User: The target is a GP-PDE domain-containing protein from Eubacteriales.

Target sequence: MENVLDILGGVKDYAHRGCFDKTLPENSLTAIRIAADKGLGLEIDVHLTKDNKLVVFHDHTLKRMCGVSGIVEEMTESQLTALKLKNTSHTIPTLKNVLAAVDGRTPILIELKCRNNEIALCDALIDELKSYNGKYMYIGFNEKAAKYFKDKGYTIALSCFKPKTPKLDFKPDFLLCNILGIPRSKKKRAKYPPFISWTIESERGRKKSEETSVATIYNTANFNF

Starting minibinder: MPKSLRKRLEEELKKQGLSDEEIKDIADFAQKQLDSADSDDNDEEFVDFVLKNPDEFGDNYQQ

The predicted pose of the binder on its target:
């Protein structure tokens, strides 16, 4: 797989939502900064807000991480960045703040959290990242967004739980595939783009990822990085 | 997605205390993912994965 990772600077190890643990929330600015400090790539989740800003957060709803009712895409940046993550003083970061904290030190896998208008999310991301000097790649489950980026000449990974051929007419550069769904058979894998696996939580999963994938997304708390 | 596997997923989510609406949302998501995959290899492993962290699925992924 020579040169397939040039877009990511050859970095093979990625921190799932940053280096979070029981006390440090996922997708927090601190968890992201720790991953960059350790030289790990990052996987982060990005939403378009009601006022067309970009925030870093996994869920579409606020209940699990913030303990309140609400949908990210129905709230403004100011409303969202005021929310605390779990029982901590950490708040939902903006993408702008995350980009500044990483400061080009490690590559970023940017997952598109599409809800209603995936093209508006894509356009906002393109605009935000046009002046960013670091390496990054768009990833996500939404085929319309993936095709939109691919048609514009971007490298993209299509996220999936099991290997799939897109229904829309485009070829993703990678499959970002759940580790449990990746075939161990090299023959079965040969018909797909290179794999990036998620989410590795054990040495058994790590070994499978090393045998099957060009890059690996970890829950880093389960490992010594 | 086989009907029996979807029924298992729904029953296990109910045992975990999820509402009928939450169960439908997660099961519809799982159905979509398995129906779009190229094979039925590892279908049961996928369902087991969903059952470990059900509140991350459904409305927390694109509908």
């Amino acid at each position: 797989m020579e040169n397939v990772l040039d877009i990511l600077g050859g970095v093979k190890d990625y921190a799932h939502r940053g280096c979070f643990d029981k006390t440090l929330p996922e997708n927090s600015l601190t968890a992201i900064r720790i991953a960059a400090d350790k030289g790990l790539g990052l996987e982060i989740d990005v939403h378009l807000t009601k006022d067309n800003k970009l925030v870093v957060f996994h869920d579409h709803t606020l209940k699990r991480m913030c303990g309140v009712s609400g949908i990210v895409e129905e709230m403004t940046e100011s409303q969202l960045t005021a929310l605390k993550l779990k029982n901590t003083s950490h708040t939902i970061p903006t993408l702008k703040n995350v980009l500044a904290a990483v400061d080009g030190r490690t590559p970023i896998l940017i997952e598109l959290k599409c809800r209603n208008n995936e093209i508006a999310l894509c356009d906002a991301l393109i605009d935000e990242l046009k002046s960013y000097n670091g390496k990054y790649m768009y990833i996500g489950f939404n085929e319309k967004a993936a095709k939109y980026f691919k048609d514009k000449g971007y490298t993209i990974a299509l996220s999936c739980f099991k290997p799939k051929t897109p229904k829309l007419d485009f070829k993703p550069d990678f499959l970002l595939c759940n580790i449990l769904g990746i075939p161990r058979s090299k023959k079965k894998r040969a018909k797909y783009p290179p794999f990036i696996s998620w989410t590795i939580e054990s040495e058994r999963g790590r070994k499978k990822s090393e045998e099957t994938s060009v890059a690996t997304i970890y829950n880093t708390a389960n490992f010594n990085f | 997605m086989p009907k029996s596997l979807r029924k298992r997923l729904e029953e296990e989510l109910k045992k975990q205390g999820l509402s009928d609406e939450e169960i439908k949302d997660i099961a519809d998501f799982a159905q979509k993912q398995l129906d779009s995959a190229d094979s039925d290899d590892n279908d049961e492993e996928f369902v087991d994965f969903v059952l470990k962290n059900p509140d991350e699925f459904g409305d927390n992924y694109q509908q």

Advisor: All structures and binding effects here are computed estimates, with no experimental test behind them.

User: What does A37S+F46L+E56N do to the binder?

Advisor: Computed binding goes up sharply, making this the working design. S37 adds a hydrogen bond to target K162, which alanine only rested against. In helix 3, L46 keeps phenylalanine's contact with target F161 and also reaches K162, N178 and L180. N56 trades a salt bridge with target R17 for a hydrogen bond, meets H58, and removes a negative charge near E26. Binder L34 and F57 also gain contacts with target F161 and W198, respectively. Any of the substitutions could contribute.

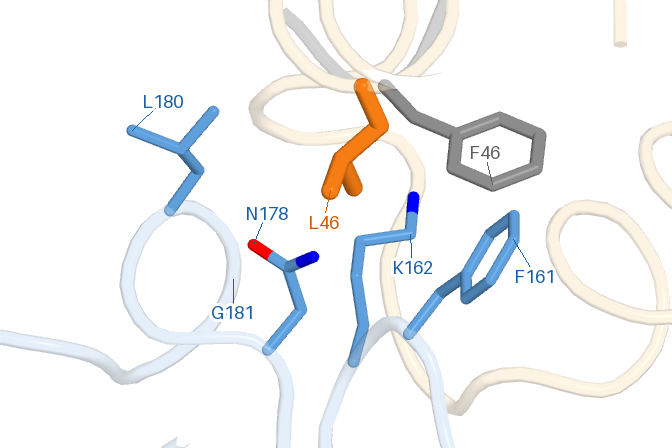
F46L beside target F161, K162, N178 and L180, with the old side chain gray, the new one orange and target residues blue. Here and below, any dashes link polar atoms that lie close in one sampled model; the text follows the consensus of the predictions, so the two can differ.

User: What about D43M?

Advisor: It is predicted to bind far worse. D43, in helix 3, forms a salt bridge with target K162. Neutral methionine cannot, which may explain why the variant has no reliable placement on the target.

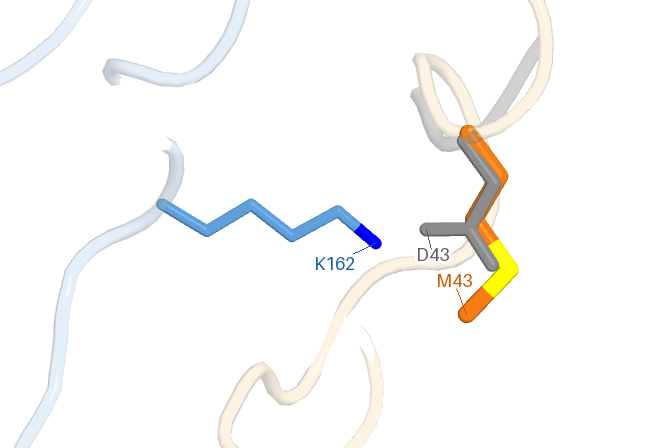
D43M with target K162.

User: How does S36Y+S37E+D41W fare?

Advisor: It ranks far worse, and its binding position is uncertain. In the working design, S36 hydrogen-bonds to target K164, while S37 and the backbone of D41 bond to K162. Larger side chains may crowd this polar patch, though their separate effects are unknown.

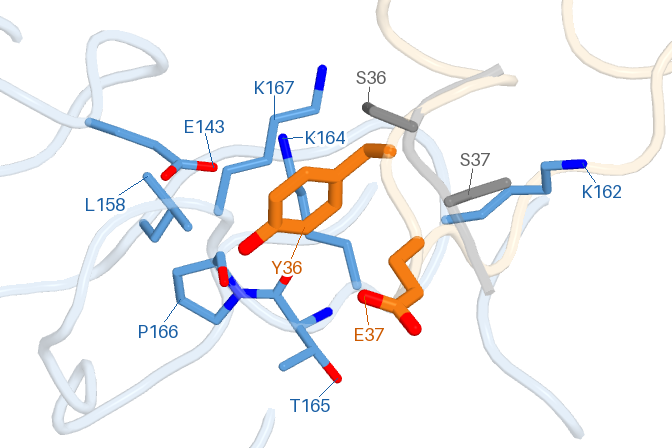
S37E and S36Y near target K162 and K164, with the variant overlaid on the working design's pose.

User: And N42T+E45Q+D55K?

Advisor: This is a large predicted loss. T42 lacks asparagine's hydrogen bond to the backbone of target L180, which position 45 only grazes either way. D55K gives up a salt bridge with target R64 and reverses the charge, plausibly causing repulsion. Hydrogen bonds from binder S36, S37 and D38 also disappear, so the damage is spread out.

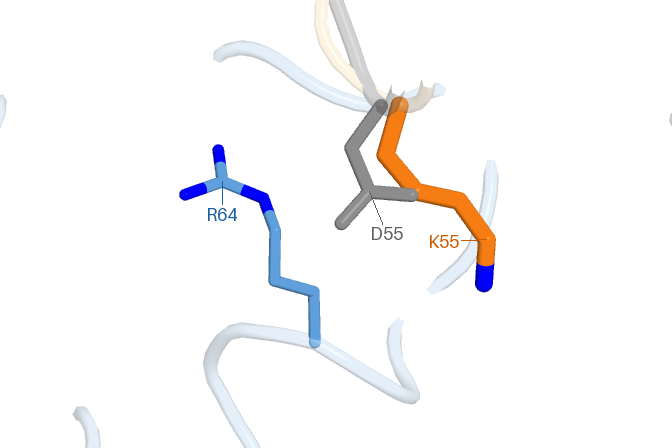
D55K with target R64.

User: What happens with D43N+L46Y+N60L?

Advisor: Computed binding drops steeply, with no dependable pose. N43 removes the charge that pairs with target K162, and Y46 brings a bulky ring where leucine fits between target F161 and L180. Either could matter more than N60L, since N60 only brushes target H60.

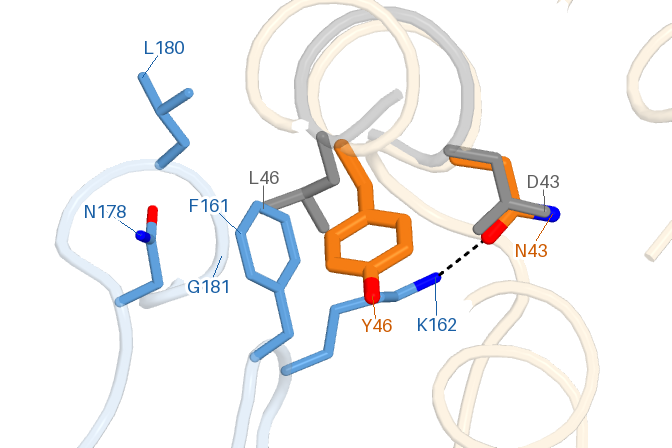
L46Y and D43N with target F161, K162, N178 and L180.

User: What does K52Y change?

Advisor: The variant ranks worse. K52, in helix 3, forms a salt bridge with target E201, whereas tyrosine finds no lasting partner. The positive charge appears useful here.

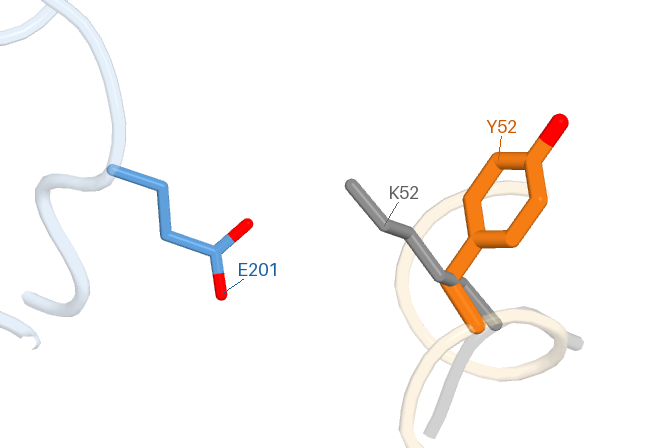
K52Y with target E201.

User: How about L46W+V50I+K52N?

Advisor: Predicted binding is much weaker, and the complex cannot be placed with confidence. The substitutions enlarge L46 and V50, both lying against target F161, and remove the charge facing target E201. Crowding and a lost salt bridge are both plausible causes.

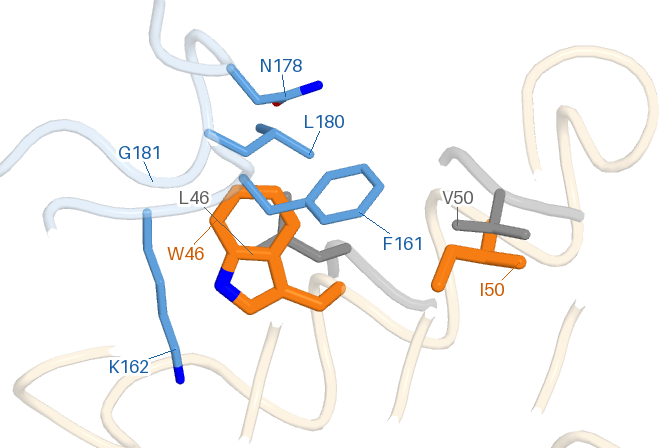
L46W and V50I near target F161, K162 and L180.

User: What is the effect of D43E?

Advisor: A large predicted loss, despite the unchanged charge. E43 scarcely reaches target K162, and the salt bridge is gone. Binder D38 also loses its hydrogen bonds to target T165, and binder L46 leaves F161. Together with D43M, this suggests that the position needs both aspartate's charge and its short reach.

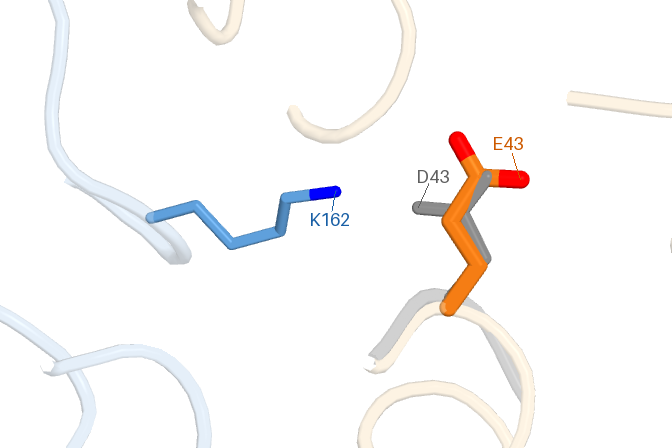
D43E with target K162.

User: And S37T?

Advisor: Computed binding goes down. Threonine still rests on target K162 but lacks serine's hydrogen bond. Neighboring binder D38 loses its contact with target K164 and its bonds to the backbone of P163 and T165. The added methyl group may nudge this loop out of position.

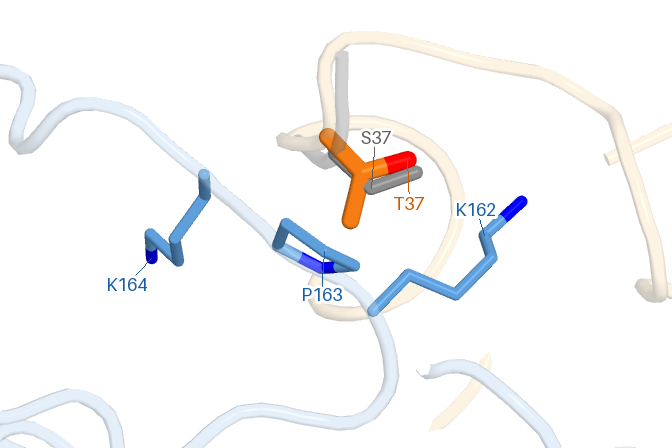
S37T with target K162, P163 and K164.

User: Where does E45T+L46F+F49I land?

Advisor: It ranks far worse, with no trustworthy pose. Along helix 3, it restores the starting phenylalanine at 46 and removes the F49 ring that lies against target L180 and W198. E45 makes only a glancing contact with L180. Poorer hydrophobic fit is plausible, but the reversal at 46 cannot be singled out.

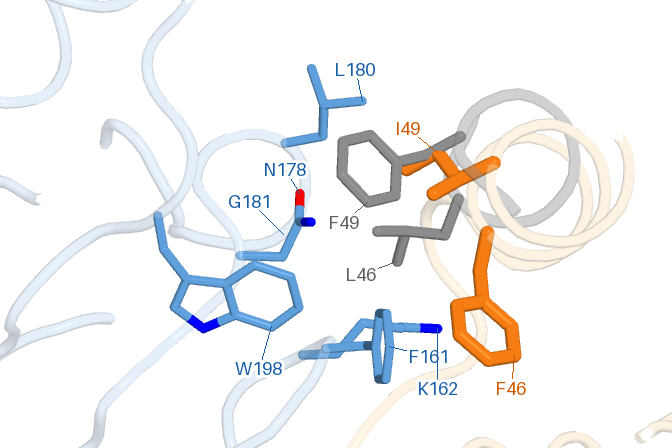
L46F and F49I near target F161, L180 and W198.

User: What about N42M+D43E+L46N?

Advisor: It is predicted to bind much worse, and its placement is unresolved. M42 has no side-chain donor for the backbone of target L180, and N46 puts a polar group against target F161 and L180. D43E alone already brings a large predicted loss, so the other substitutions' share is unclear.

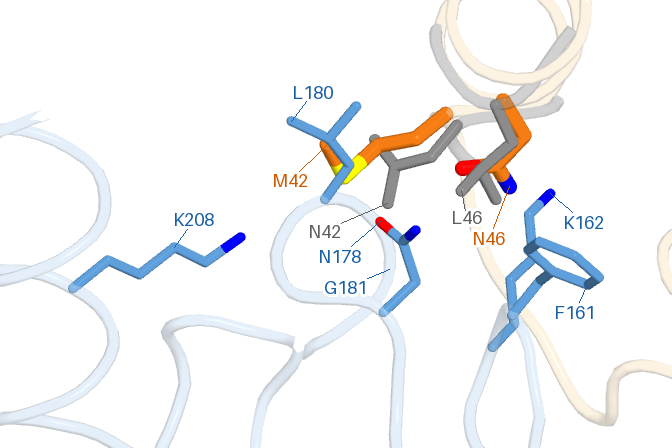
L46N and N42M near target F161, L180 and G181.

User: How does N42S compare?

Advisor: It ranks worse. Serine keeps the hydrogen bond to the backbone of target L180, and binder D41 gains a salt bridge with target K188, while binder D38 loses its bond to the backbone of target T165. The shorter side chain may shift the loop, but these mixed changes do not clearly explain the result.

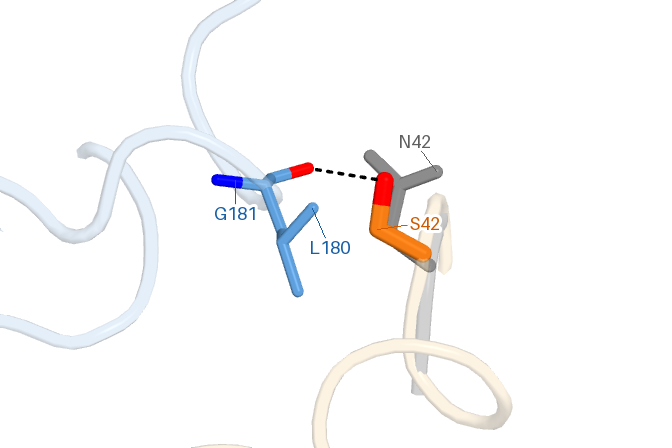
N42S with target L180 and G181.

User: And Q33M?

Advisor: Computed binding falls. In helix 2, methionine lies against target F141 and F161 just as glutamine does, and binder D41 gains a salt bridge with target K188. The contacts leave this loss unexplained.

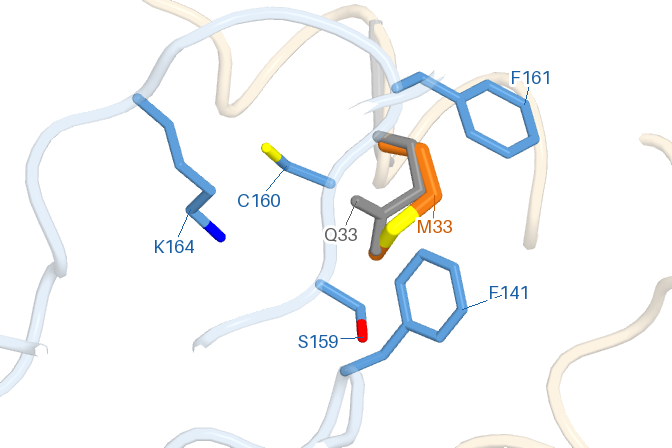
Q33M near target F141 and F161.

User: What does D38L+D41Y+D55N do?

Advisor: The predicted loss is large, with no convincing pose. Leucine cannot make D38's side-chain hydrogen bonds to target T165 and Y192, and N55 lacks the charge for a salt bridge with target R64. D41 binds target K162 through its backbone, so tyrosine's effect is harder to infer. None of these substitutions is tested alone.

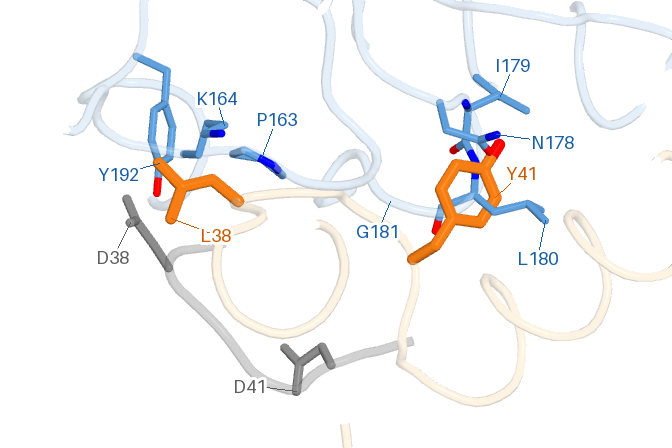
D38L and D41Y near target K164, L180 and Y192, with the variant overlaid on the working design's pose.

User: What about L18K?

Advisor: It is predicted to bind better and becomes the working design. Neither leucine nor lysine at this loop position holds a steady contact with the target. The only new proximity, binder D59 near target D59, pairs like charges, so the contacts do not account for the gain.

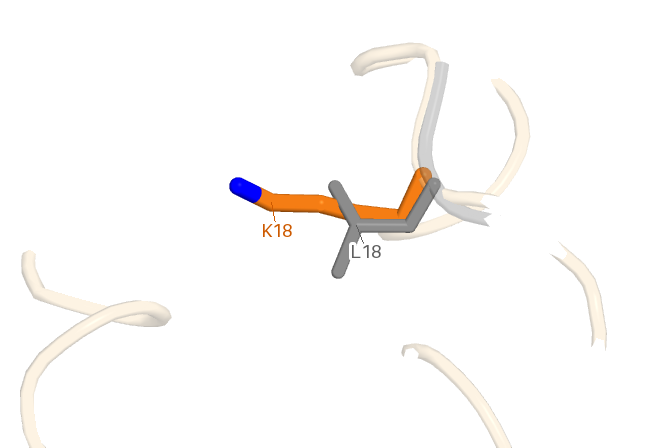
L18K, with no target residue close enough to be drawn.

User: Which design is best overall?

Advisor: The one carrying A37S+F46L+E56N and L18K. It ranks far better than the start, and its predicted interface is confident.

Final sequence: MPKSLRKRLEEELKKQGKSDEEIKDIADFAQKQLDSSDSDDNDEELVDFVLKNPDNFGDNYQQ

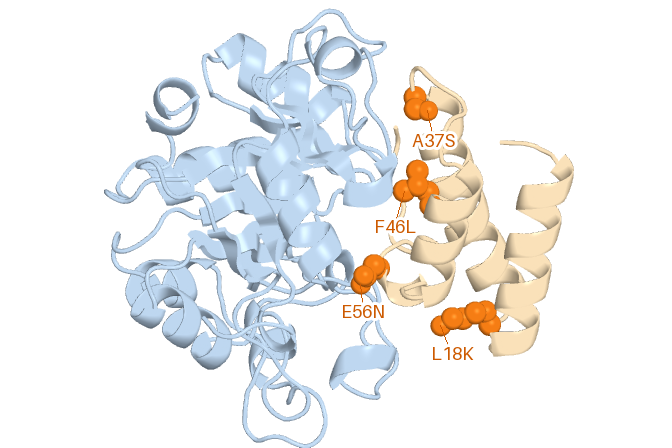
The final complex, with the target pale blue, the binder pale orange and the side chains that differ from the start as orange spheres.

User: What does this target want from a binder?

Advisor: The predictions favor hydrophobic cover for target F161 and L180, alongside precisely placed polar groups. Binder F29, Q33, L34, L46, V50 and F57 gather around F161, with L46 and F49 against L180. Leucine is the best-supported choice at 46, although it is only ever changed together with other positions.

Around target K162, they favor aspartate at binder 43 and serine at 37, with D38 hydrogen-bonding to target P163, T165 and Y192. Lysine at binder 52 suits target E201. N42 and Q33 outrank their single replacements, and K18 outranks leucine, for less clear reasons. Binder D55 near target R64 and N56 at R17 have support only from combined substitutions.

The predictions argue against removing the charges at 43 and 52, and probably against added bulk in the loop spanning 37 to 42. Even conservative substitutions such as D43E and S37T lower computed binding, suggesting that side-chain length and shape matter here as well as chemistry.